Designing a minibinder against Blastocystis ribosomal protein L31e

The target was L31e from Blastocystis, a protein of the large ribosomal subunit. Its binding site was a hydrophobic patch formed largely by two helices and a neighboring strand, bordered by positively charged lysines and arginines.

The target sequence, possibly one domain of the protein: MENQRKELTPITREYTIRLSKFSHKVCYKRRAPRCMAMIRKFAQTAMCTEDVRIDPTVNKYVWSKGIHAVPARIRVRMQRLAEDVEGESKHFYTVVEVLNVPHFHGLKTIVSNQ

The starting design, a helical minibinder of 66 residues: DDYEKYIIAKQTYELYKYIIDNGKELVDNEEVSDRISYSISKVMELFPEDDPIYKILMRLLFELVV

The predicted pose of the binder on its target:
């Protein structure tokens, strides 16, 4: 885990998240909202930012199989970015986007510096 | 009354730690998946997000699902 540093820097990471673990035996109407909440919480923990801005494509993907099912996995790009703030401190936030991949097998966490 | 929530936290920690130590493939087992789903619901219900227990358990959970 890379949160032993207190100073944030811009970084981009790609994760495959197993959504099925968040939705197992959850009633149909609660599955997609649960997964969206867990994706947000994952990004907050992994990128060490409270401000997480999820691209609408993520929500579309999570709901893409209708109310009966949530996709078993999602590949996301999480980008921690700095936003200019008047004054001294930069505000860091994380943008989460869906990556369209043909297969999930063998995909690993990828880290890309800015 | 709050004693039970700490028992649940301990059981959840032991479950996640066991999976991490013995192979994350275990999450594909249906009984393990049932326990993970139950534990997520209970942890989110019983602990506020700023609680150190919540943070520890969520960190372990995320290690399991990546």
């Amino acid at each position: 885990m890379e949160n032993q540093r207190k100073e944030l820097t811009p970084i981009t990471r790609e994760y495959t998240i197993r959504l099925s673990k968040f939705s197992h035996k959850v009633c149909y109407k609660r599955r997609a909202p649960r997964c969206m909440a867990m994706i947000r919480k994952f990004a907050q923990t992994a990128m060490c930012t409270e401000d997480v801005r999820i691209d609408p494509t993520v929500n579309k993907y999570v709901w893409s199989k209708g109310i009966h099912a949530v996709p078993a996995r999602i590949r996301v790009r999480m980008q921690r970015l700095a936003e200019d703030v008047e004054g001294e401190s930069k505000h860091f936030y994380t943008v989460v986007e869906v990556l369209n991949v043909p297969h999930f097998h063998g995909l690993k966490t990828i880290v890309s510096n800015q | 009354d709050d004693y039970e929530k700490y028992i649940i936290a301990k059981q959840t920690y032991e479950l996640y730690k066991y999976i991490i130590d013995n192979g994350k493939e275990l999450v594909d087992n249906e009984e393990v998946s049932d326990r993970i789903s139950y534990s997520i619901s209970k942890v989110m219900e019983l602990f506020p997000e700023d609680d150190p227990i919540y943070k520890i358990l969520m960190r372990l959970l995320f290690e399991l699902v990546v």

Every structure and outcome here was computed, and none was confirmed by experiment. Each mutant carried substitutions in the best binder so far, called the parent.

The first mutant was Val65Trp, in the binder's fourth helix. Val65 had rested against target Lys21 and Phe22 and shared a backbone hydrogen bond with target Arg18. The prediction was impaired binding. The mutant could not be placed reliably on the target, but a plausible reading is that tryptophan was too bulky for a spot where the two backbones met.

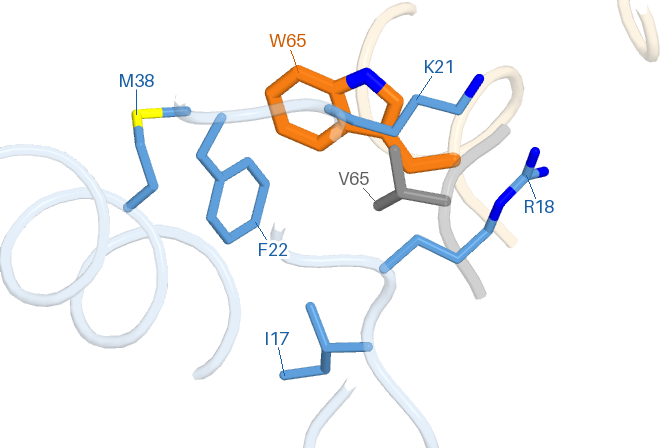
Val65Trp near target Arg18, Lys21 and Phe22, with the old side chain in gray, the new one in orange and target residues in blue. Only one of the repeated predictions is pictured each time, with dashes for its possible hydrogen bonds; the description keeps to bonds found in a majority of the models.

Ile40Trp changed a third-helix residue that had nestled against target Phe22, Arg34 and Met38. In a word, the predicted result was worse. No trustworthy arrangement of the complex emerged, so crowding by the large indole ring is only a guess.

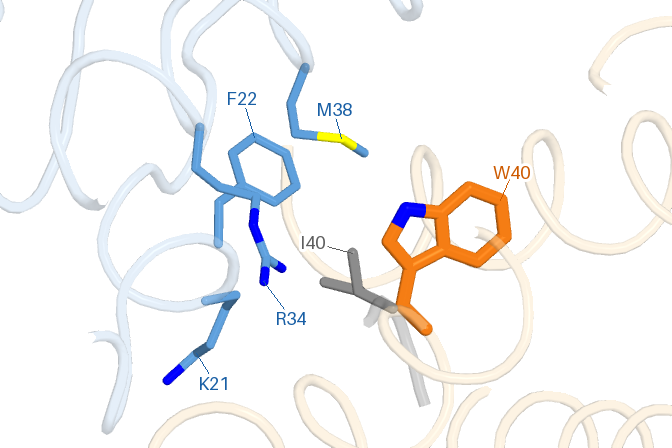
Ile40Trp, laid onto the parent's pose, near target Phe22, Arg34 and Met38.

Ser33Gln and Ser41Arg came together, replacing serines that had hydrogen-bonded to target Lys21 and Arg34, respectively. The binder's modelled grip loosened, and its position became uncertain. An arginine facing target Arg34 might have been repelled, but the effects of the two substitutions could not be separated.

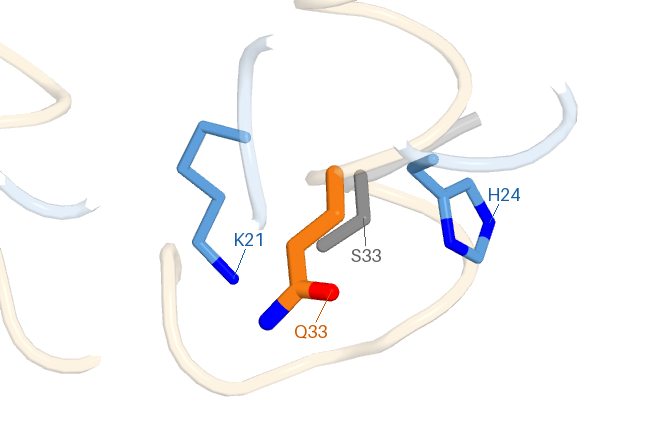
Ser33Gln, laid onto the parent's pose, beside target Lys21 and His24.

Another mutant combined Ile40Phe, at the contact with target Phe22, Arg34 and Met38, and Arg59Val, at a fourth-helix position with no lasting target contact. It was predicted to be a weaker binder than the parent and had no dependable bound structure. An aromatic ring may again have fitted poorly at position 40, though Arg59Val could have contributed.

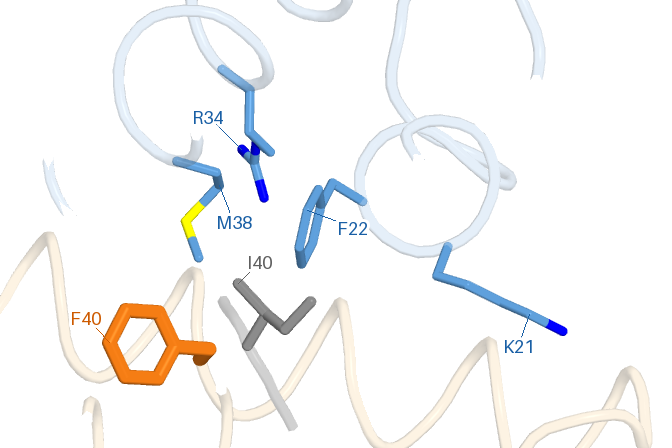
Ile40Phe among target Lys21, Phe22, Arg34 and Met38.

Val27Phe was paired with Arg59Met. Binder Val27, in the second helix, had touched target Lys21 and made a backbone hydrogen bond to it, while binder Arg59 had no steady partner. Predicted affinity stayed about level. The phenylalanine lay against target Arg18 and Lys21, and the methionine only grazed target Met1 and Thr45. Among other shifts, binder Phe62 left target Met38, Lys41 and Thr45 for Tyr15. Gains and losses may have cancelled, and the parent was retained.

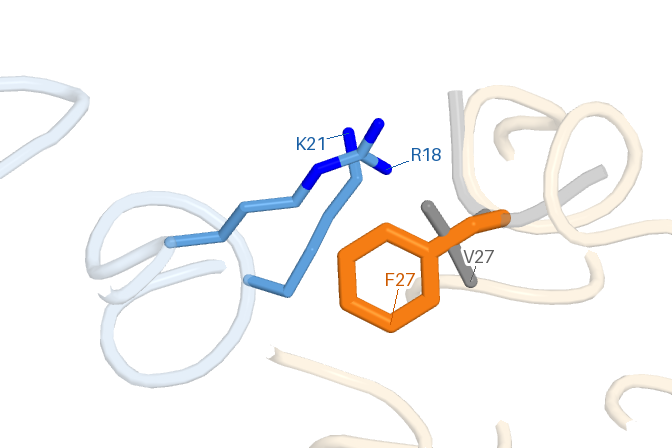
Val27Phe beside target Arg18 and Lys21.

Ser33Glu replaced a serine that had hydrogen-bonded to target Lys21 and leaned on target His24. After this substitution, expected affinity roughly matched the parent's, and it was not carried forward. A negative charge might seem suited to a nearby lysine, but the modelled complex was too uncertain to explain the lack of benefit.

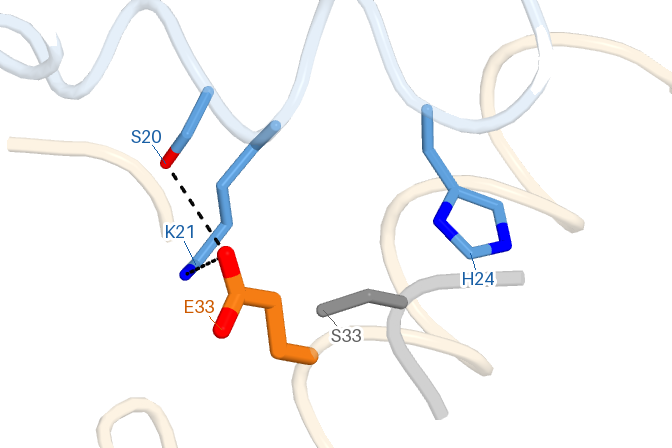
Ser33Glu near target Ser20, Lys21 and His24.

Ser33Gln then returned with Ile40Asp, altering both the serine beside target Lys21 and His24 and the isoleucine against target Phe22, Arg34 and Met38. The calculation pointed to impaired binding and gave no reliable placement. Burying a charge against phenylalanine and methionine is usually costly, although Ser33Gln, never tested alone, may have shared the blame.

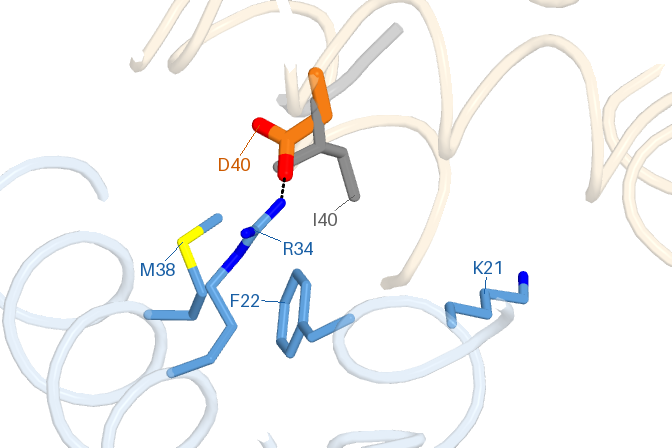
Ile40Asp among target Phe22, Arg34 and Met38.

Ser41Met removed the third-helix hydroxyl that had hydrogen-bonded to target Arg34. The short verdict on predicted binding was far better, and this mutant became the parent. Methionine settled against target Phe22 and Arg34, and the whole binder shifted. Binder Glu30 gained a salt bridge to target Arg18 and a backbone hydrogen bond to target Lys21. Binder Val27 moved its backbone bond from target Lys21 to Arg18, and binder Asp28 lost its salt bridge to that lysine. The longer side chain probably helped both by reaching the target and by reseating the binder.

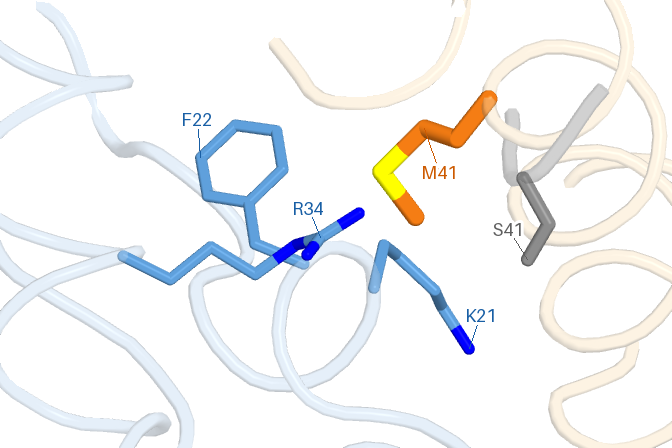
Ser41Met, with the old binder laid onto the new pose, near target Lys21, Phe22 and Arg34.

Arg35Glu reversed the charge of a third-helix residue that had made no consistent contact. The modelled grip remained much as it was, so the parent stood. The glutamate did form a hydrogen bond to target His24 and a salt bridge to target Lys25. Such pairings may barely repay the cost of displacing water.

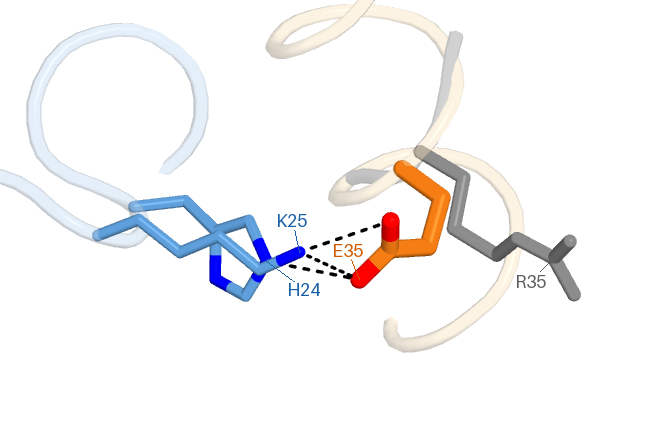
Arg35Glu beside target His24 and Lys25.

Val65Thr put a hydroxyl on the residue that had touched target Lys21 and Phe22 and bonded to the backbone of target Arg18. This binder was predicted to be far weaker than the parent. Threonine contacted target Lys21 and Phe42 but lost the Phe22 contact and the backbone bond, and binder Val27 also let go of target Arg18. Since threonine and valine are similar in size, polarity was the likelier problem.

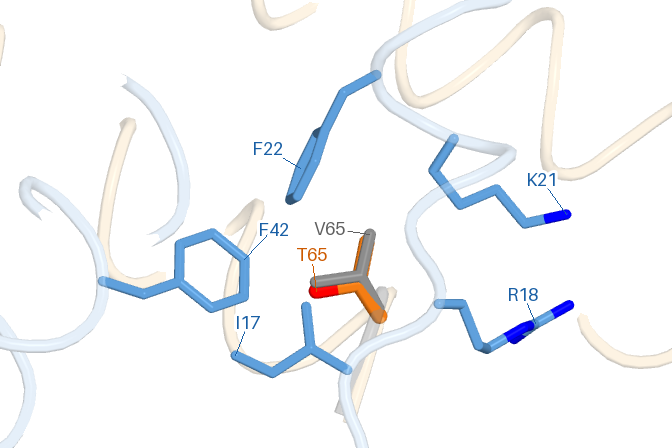
Val65Thr among target Arg18, Lys21, Phe22 and Phe42.

Phe62Asp and Val65Met changed the fourth helix together. Binder Phe62 had spanned target Phe22, Met38, Lys41, Phe42 and Thr45, while binder Val65 had sat by target Arg18, Lys21 and Phe22. Computed affinity fell sharply, and no convincing complex formed. A charge in the hydrophobic patch, a longer side chain at position 65, or both could have been responsible.

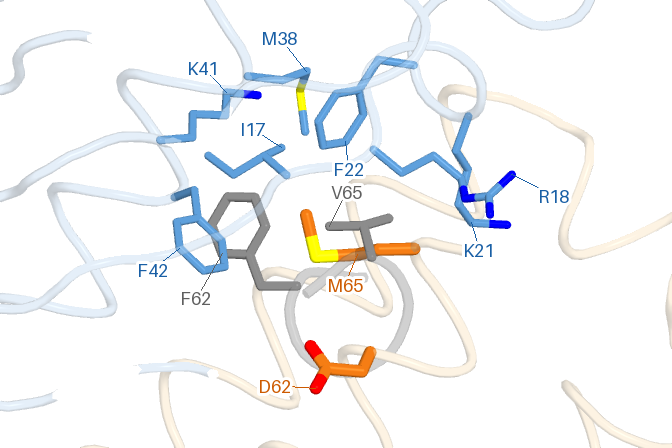
Phe62Asp and Val65Met near target Arg18, Phe22, Met38 and Phe42.

Ser37Asp replaced a third-helix serine that had lain against target Lys21 and hydrogen-bonded to its backbone. The substitution brought a large loss in expected affinity, with no well-defined placement. Aspartate is larger than serine and normally cannot donate a side-chain hydrogen bond, which may have mattered so close to the target's backbone.

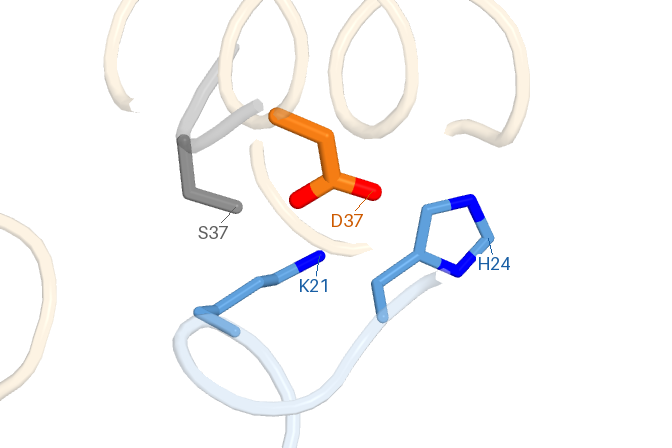
Ser37Asp beside target Lys21 and His24.

Arg59Tyr arrived with Phe62Leu. In this parent, Arg59 had touched target Thr45, and Phe62 had covered the patch around target Phe22 and Phe42. The prediction was severely impaired binding. Tyrosine kept the Thr45 contact, but leucine reached only target Phe42 and Thr45, giving up Phe22, Met38 and Lys41. Binder Val27 also lost its bond to target Arg18. The missing ring at position 62 seems the likelier cause, though neither substitution was tested alone.

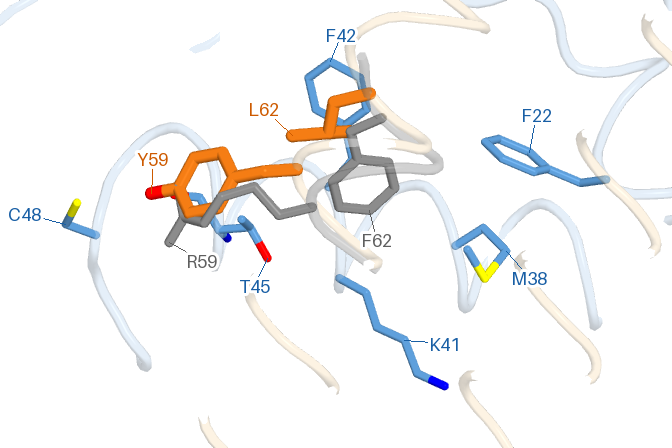
Arg59Tyr and Phe62Leu near target Phe22, Met38, Lys41, Phe42 and Thr45.

Glu30Arg reversed a third-helix charge that had formed salt bridges with target Arg18, Lys21 and Arg73. Put simply, predicted binding was worse. Arginine merely brushed target Lys21, and binder Val27, Ser33 and Arg59 lost contacts too. The positive cluster that had attracted glutamate probably repelled its replacement.

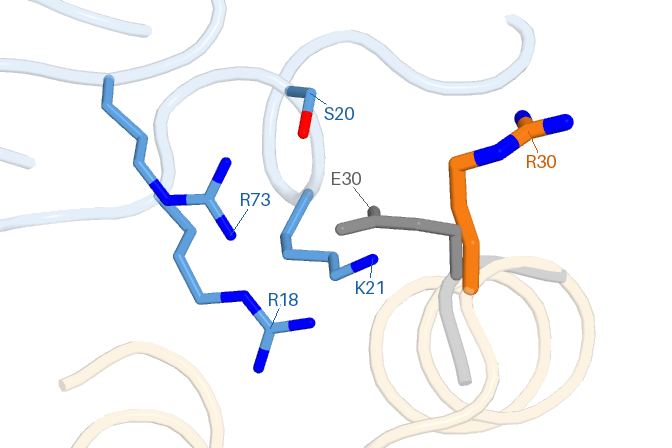
Glu30Arg facing target Arg18, Lys21 and Arg73.

Val65Ala trimmed the valine that had rested on target Lys21 and Phe22 and bonded to the backbone of target Arg18. The modelled grip tightened, making this mutant, which kept Met41, the new parent. Alanine preserved all those contacts, and binder Val66 gained one with target Ile17, though binder Phe62 slipped off target Thr45. A small nonpolar side chain may have let the end of the helix sit more comfortably against the strand, consistent with the results for tryptophan, methionine and threonine.

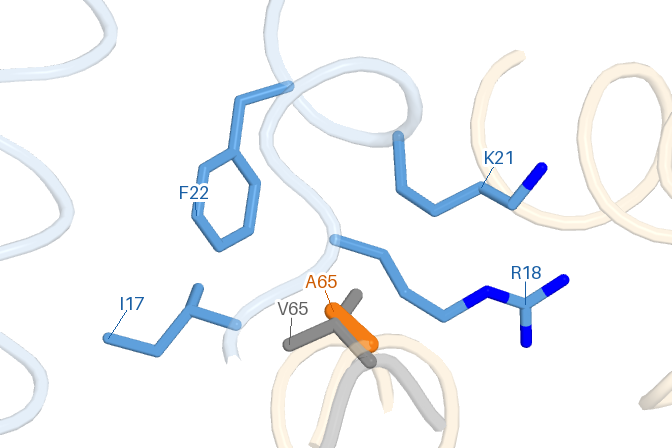
Val65Ala beside target Ile17, Arg18, Lys21 and Phe22.

Arg35Glu was tried again, now with Met41Asn. Binder Arg35 had lacked a regular partner, and binder Met41 had rested on target Phe22. The mutant was predicted to be a stronger binder than the parent, and both substitutions were kept. Glutamate again engaged target His24 and Lys25, while asparagine hydrogen-bonded to target Arg34 and the backbone of target Lys21. Binder Asp34 gained a hydrogen bond to target Ser20, whereas binder Ser33 and Tyr38 lost contacts with target Arg18 and His24, respectively. Arg35Glu alone had been neutral in an earlier parent, which hints at a role for asparagine, but the two may have acted together. Evidently position 41 did not have to be hydrophobic.

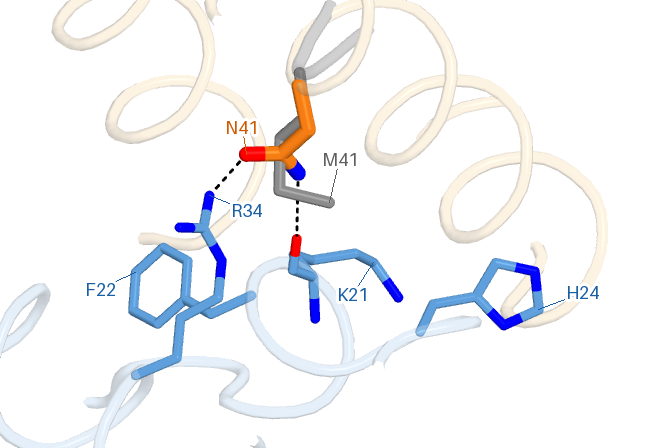
Met41Asn among target Lys21, Phe22, His24 and Arg34.

That mutant was the best design overall. It differed from the start by Arg35Glu, Ser41Asn and Val65Ala, and was predicted to bind far better, with a confidently modelled interface.

Its sequence: DDYEKYIIAKQTYELYKYIIDNGKELVDNEEVSDEISYSINKVMELFPEDDPIYKILMRLLFELAV

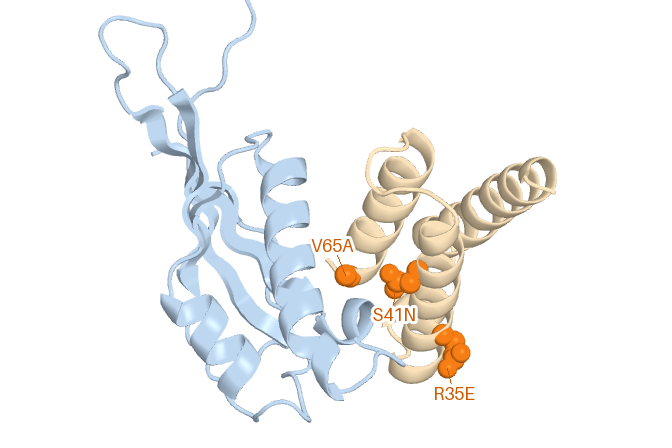
The final complex, with the target in pale blue, the binder in pale orange and the side chains that differ from the start as orange spheres.

The predictions favored a binder whose fourth helix and tail covered the target's hydrophobic patch. Binder Phe62 supplied a broad aromatic ring against target Phe22, Met38 and Phe42, supported by binder Leu61 and Val66. Position 65 did best with a small nonpolar side chain and its backbone bonded to target Arg18.

Along the third helix, they favored acidic and polar residues facing the target's basic rim. Binder Glu30 paired with target Arg18, Lys21 and Arg73, and the small binder Ser37 bonded to the target's backbone. Position 41 suited an uncharged side chain longer than serine: methionine or, alongside binder Glu35, asparagine.

The changes to avoid, by the same predictions, were a positive charge at binder position 30, aspartate at 37, and bulk or polarity at 65. Losing the ring at 62 also looked costly, though it was tested only in pairs, and every mutant that replaced Ile40 in the starting design fared worse.